# Fitting a nanobody to a SiaC family protein

A surface of acidic side chains, exposed backbone and scattered hydrophobic patches is awkward to bind, because polar groups stripped of water need new partners. That was the problem at this site on a SiaC family regulatory phosphoprotein domain-containing protein from unclassified Bacteroidota.

Target sequence: MEKIIINNQSGDTPKITLDKEANVFEICGKSFPENAVEFYSPVIKWINEYAQSPNPETIFTINLDYFNSSSSKKIFEILMKLEQITTTGGNILVKWYYDENDDVMFTRSKDIQDVLDIPIEFIKKTKPK

Starting nanobody: QVQLVESGGGSVQPGESLRLSCQASGRSVSNMAMAWYRQAPGKQRELVARIFRSGRTVYGDSAWGRFTISRDNTRNTVYLQMTSLNVEDTAVYYCNGVPYGPISEDEPPFYWGRGTQVTVSS

All structures and binding effects were computed, not measured. Residues are numbered sequentially along each chain, without an antibody numbering scheme.

Initially, the binder's CDR2 faced target T86, T87 and D117, while CDR3 lay across the strands carrying target I59, L93 and E121. Each candidate was built on and compared with the reference, the best design up to that point.

## CDR2 around target D117

The replacement S54R increased predicted affinity. The CDR2 serine had hydrogen-bonded to target D117. Arginine formed a salt bridge there, lay against target V115 and reached the backbone of D114 and V115 with hydrogen bonds. A long donor apparently suited this acidic stretch, and the candidate became the reference.

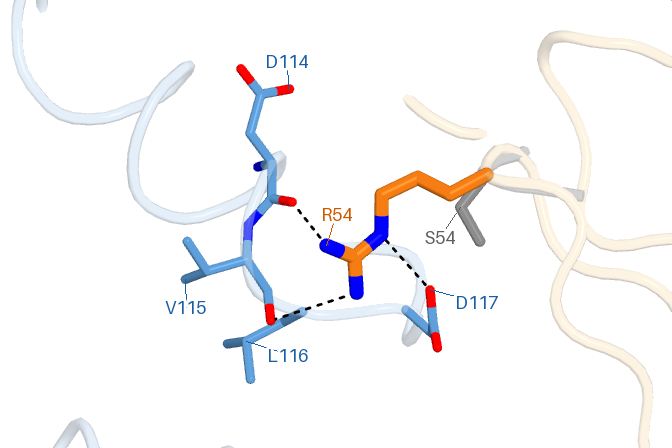
S54R beside target D114, V115 and D117, with the old side chain gray, the new one orange and target residues blue. These views use one predicted model apiece and draw its polar contacts as dashes; the description keeps to bonds found in a majority of the models.

With F52L in place, predicted binding was far weaker. The phenylalanine had rested on target T86 and D117, and with leucine the complex could not be modelled reliably. A broad, flat ring was probably needed here.

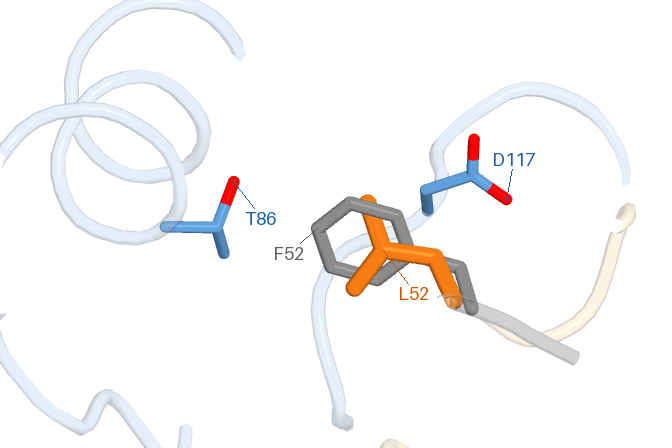
F52L beside target T86 and D117.

## The CDR3 bend and the CDR2 tip

Putting G101R into the binder made predicted affinity fall sharply. Glycine had only grazed target I120 and E121, and arginine found no lasting partner. Binder P102 gained packing, but A33, Y100 and I103 each lost some, suggesting that the added bulk disturbed the loop's fit.

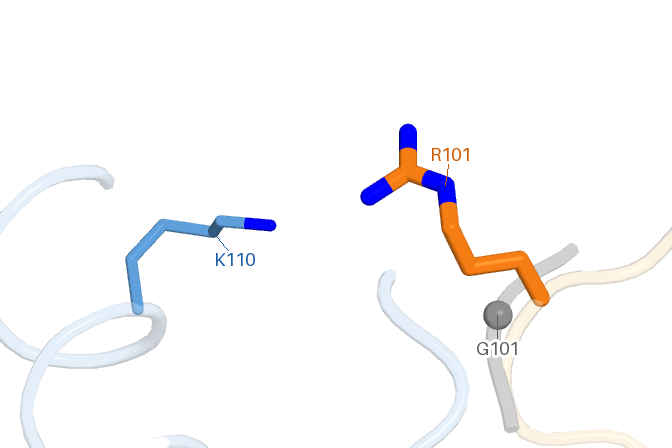
G101R with target K110.

In the R54V candidate, the modelled interaction was weakened. Valine merely brushed target D117, being too short and nonpolar to reproduce arginine's salt bridge or hydrogen bonds.

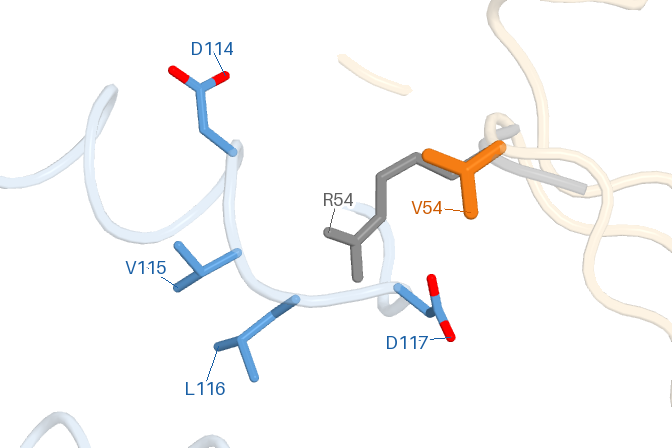
R54V beside target D114, V115 and D117.

After P102T, predicted affinity stayed about the same, and proline was retained. It had skimmed target E121, while threonine skimmed target F122, so neither small side chain appeared to contribute much.

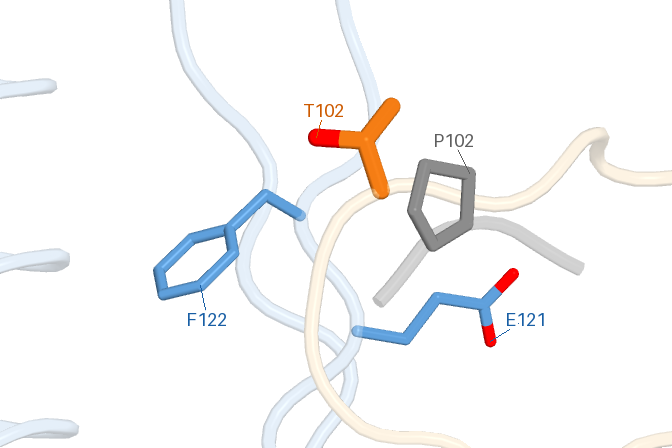
P102T beside target E121 and F122.

## The central face, from target T86 to P119

With F52S, R54L, R56A and Y100G in place, predicted binding was far weaker, and no dependable complex emerged. These replacements removed the ring on target T86, the salt bridges to D117, and a tyrosine that had covered target Q113, D117 and P119. No single loss could be blamed.

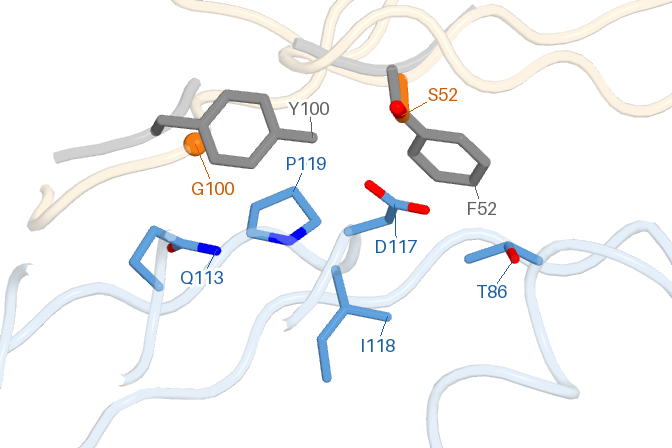
Y100G and F52S laid onto the reference's pose, near target T86, Q113, D117 and P119.

When F52A, R56F, N96V and V98L went in together, predicted affinity fell steeply and the binder's placement became uncertain. Besides the CDR2 ring and a salt bridge, this removed the amide of binder N96, which had hydrogen-bonded to target N91. Leucine also added bulk where binder V98 had fitted against target L93 and P119.

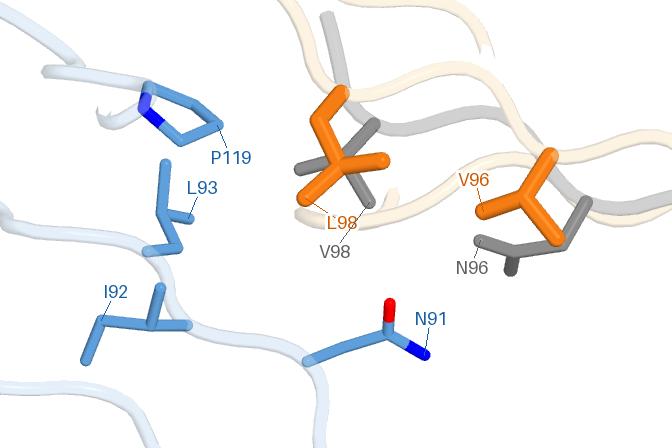
V98L and N96V near target N91, L93 and P119.

In the F52W candidate, the predicted interaction was greatly weakened. Tryptophan kept contact with target T86 and D117 and added I118, while CDR3 gained backbone hydrogen bonds to target F122. However, binder R50 lost its bonds to the backbone of target T86 and G90, and binder V58 left target T87. The larger ring seemed to fit at its neighbours' expense.

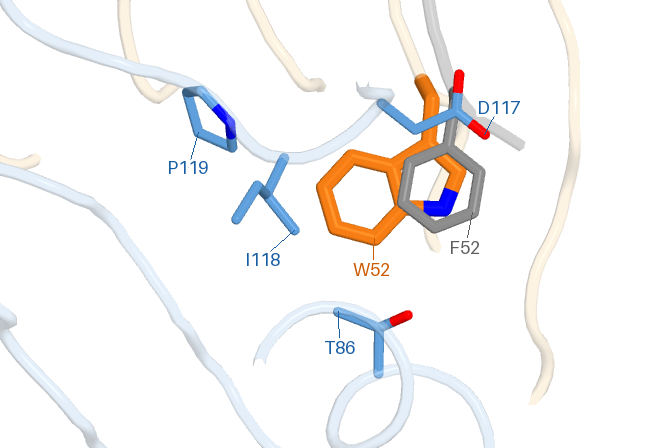
F52W beside target T86, D117 and I118.

Combining R50I, R56Y, V58I and F110T greatly decreased predicted affinity and left no convincing arrangement. Isoleucine could not supply binder R50's hydrogen bonds to target T86, G90 and N91, and threonine was much smaller than F110, which had spanned target E57, I59 and N91 to L93. The partners of target D117 and T87 changed too, so the causes were inseparable.

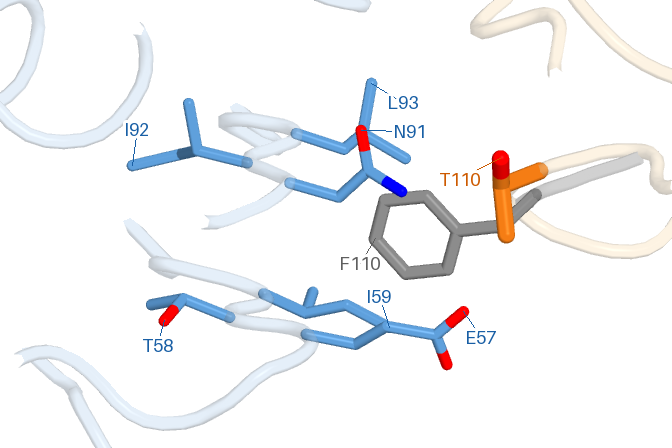
F110T laid onto the reference's pose, near target E57, I59, N91 and L93.

With F52S, R54L, R56Y and V98I in place, predicted binding was far weaker, with no settled geometry. Target D117 was deprived of the phenylalanine and its arginine partners, which obscured any effect of isoleucine beside target L93 and P119.

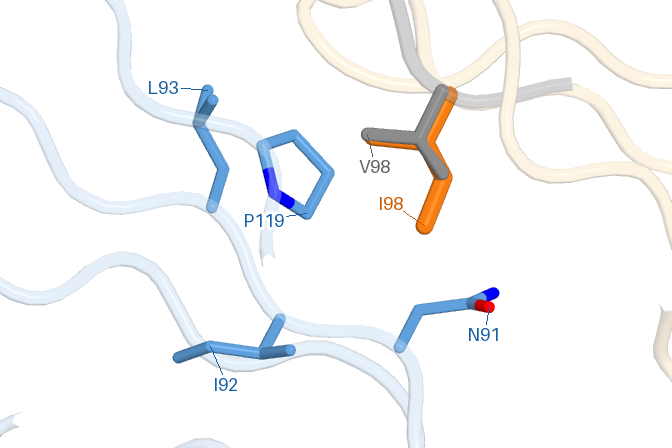
V98I near target N91, L93 and P119.

When R54Q was introduced, predicted affinity roughly held, and arginine stayed in the reference. Glutamine made only glancing contact with target D114 and D117, and binder Y100 stopped packing against D117, so the contacts did not explain the result. Set beside serine and valine, it suggested that length and polarity mattered more than charge.

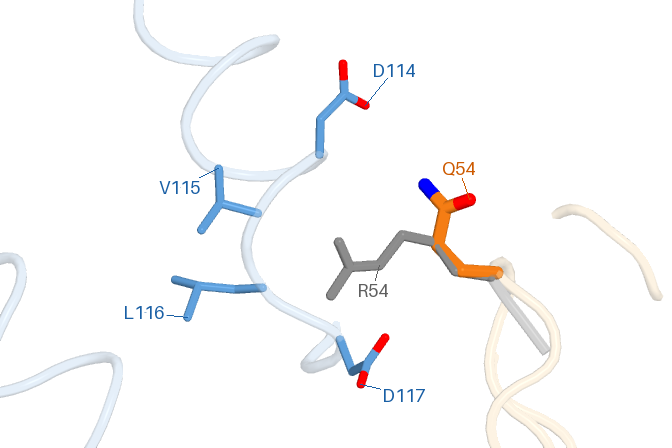
R54Q beside target D114, V115 and D117.

## CDR3 over the strands at target I59 and L93

In the F110G candidate, the computed interaction was severely weakened, and the binder could not be placed with confidence. Glycine left nothing to cover target I59, L93 and their neighbours, where the ring had probably served as a hydrophobic anchor.

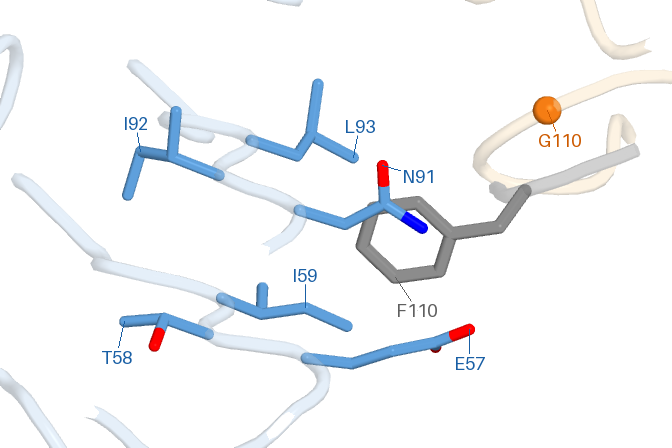
F110G near target E57, I59, N91 and L93.

The replacement F110Y also cut predicted affinity sharply, leaving no trustworthy complex. Tyrosine added only a hydroxyl, which may have lacked room or a hydrogen-bond partner in the phenylalanine's niche.

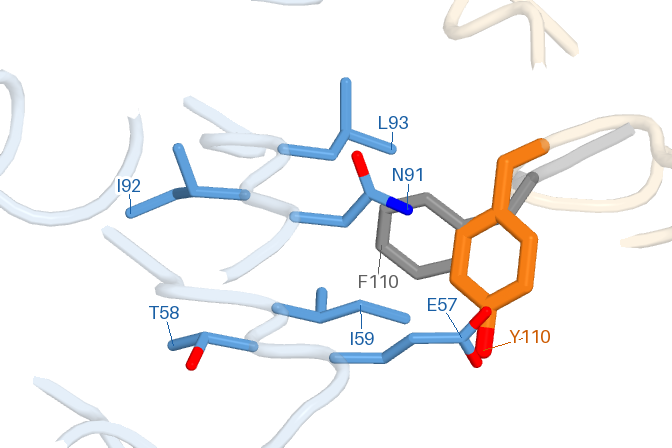
F110Y laid onto the reference's pose, near target E57, I59, N91 and L93.

With F52L, Y100W, G101A and F110N in place, predicted binding was far weaker and its geometry unresolved. F52L alone had been very costly, as had other replacements of F110. Little could therefore be learned about tryptophan near target P119 or alanine near target I120.

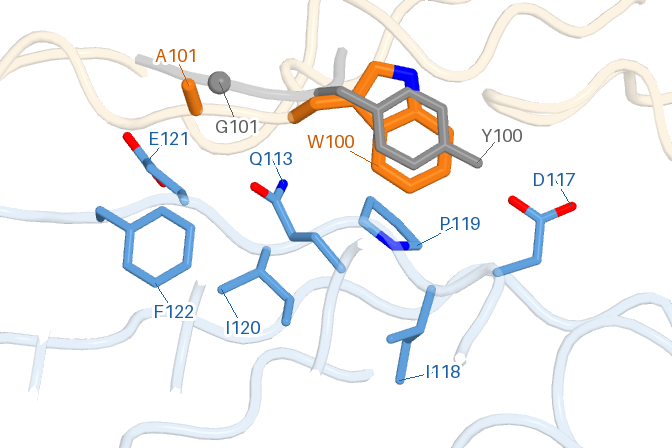
Y100W and G101A near target Q113, D117, P119 and I120.

Putting P109G into the binder raised predicted affinity. Proline had leaned on target I59, whereas glycine scarcely reached target L93 and E121. Elsewhere, binder G101 and I103 gained backbone-to-backbone hydrogen bonds with target F122, suggesting that a freer loop could pair with that strand. Binder R56 gained a hydrogen bond to target T86 as R50 lost its own, and binder A33 drew back from target P119. This candidate, carrying S54R and P109G, became the reference.

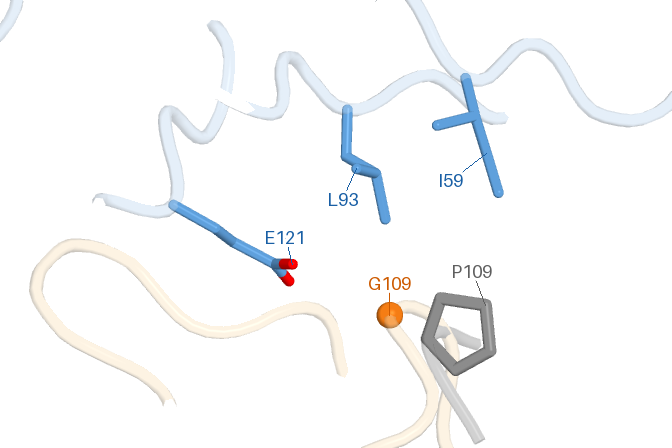
P109G beside target I59, L93 and E121.

## The strand edge at target F122 and its surroundings

In the candidate with R50Y, R53K, G101R and P102L, the predicted interaction was greatly weakened. Tyrosine still hydrogen-bonded to target G90 and N91, lysine found no stable contact where R53 had made little, and leucine met target E121. However, binder positions 101 and 103 lost their backbone pairing with the target strand. That was consistent with the earlier cost of G101R, although the other replacements may have contributed.

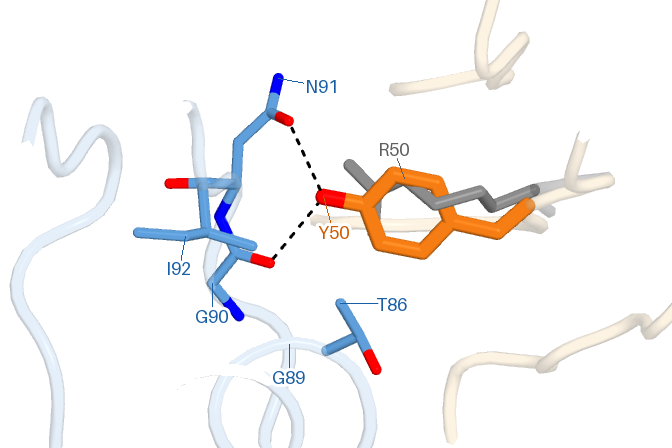
R50Y beside target T86, G90 and N91.

Combining A33V, R56S, Y100V and P102F increased predicted affinity. Where proline had hardly reached target F122, phenylalanine nestled among target Y98, M105, F106, S109 and F122, a largely hydrophobic pocket suited to a ring. Both valines sat against target P119, although Y100's contacts with target Q113 and D117 were given up. Serine hydrogen-bonded to target D117 in place of R56's salt bridge. Binder R50 regained the backbone of target T86, binder Y37 bonded to that of G89, and binder D106 formed a salt bridge with target K95. Filling the pocket was a plausible source of the gain, but no candidate isolated it. All four replacements were kept.

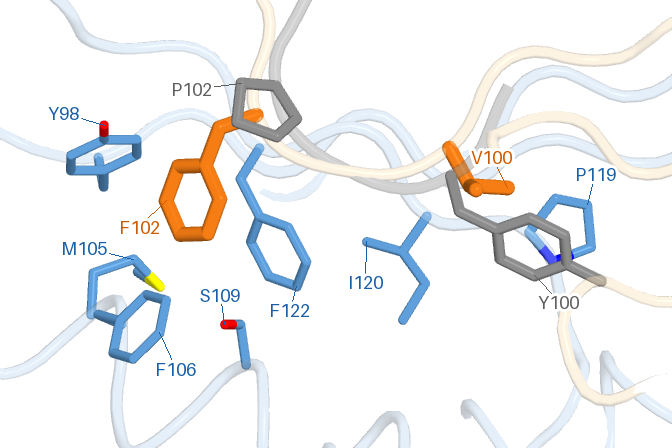
Y100V and P102F with target Y98, M105, F106, S109, P119 and F122.

## The whole interface

The best design carried A33V, S54R, R56S, Y100V, P102F and P109G, and was predicted to bind far better than the starting nanobody.

Final sequence: QVQLVESGGGSVQPGESLRLSCQASGRSVSNMVMAWYRQAPGKQRELVARIFRRGSTVYGDSAWGRFTISRDNTRNTVYLQMTSLNVEDTAVYYCNGVPVGFISEDEPGFYWGRGTQVTVSS

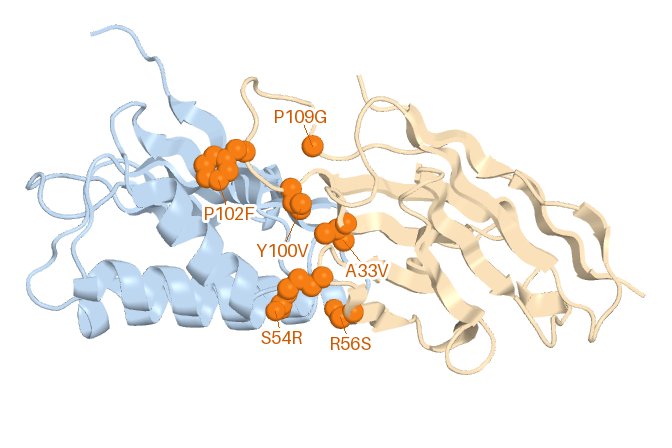
The final complex, with the target pale blue, the binder pale orange and side chains that differ from the start as orange spheres.

The predictions favored phenylalanine at binder positions 52 and 110, the first against target T86 and D117 and the second over target I59 and L93. They preferred a long polar side chain at binder 54, and glycines at 101 and 109, which apparently let CDR3 pair with the backbone of target F122. The best model also kept binder R50 and N96 bonded to target N91. As a group, it added valines at 33 and 100 around target P119, serine at 56 and phenylalanine at 102 in the hydrophobic pocket.

The predictions argued against a short nonpolar residue at binder 54, a bulky one at 101, and even conservative replacements of F52 or F110.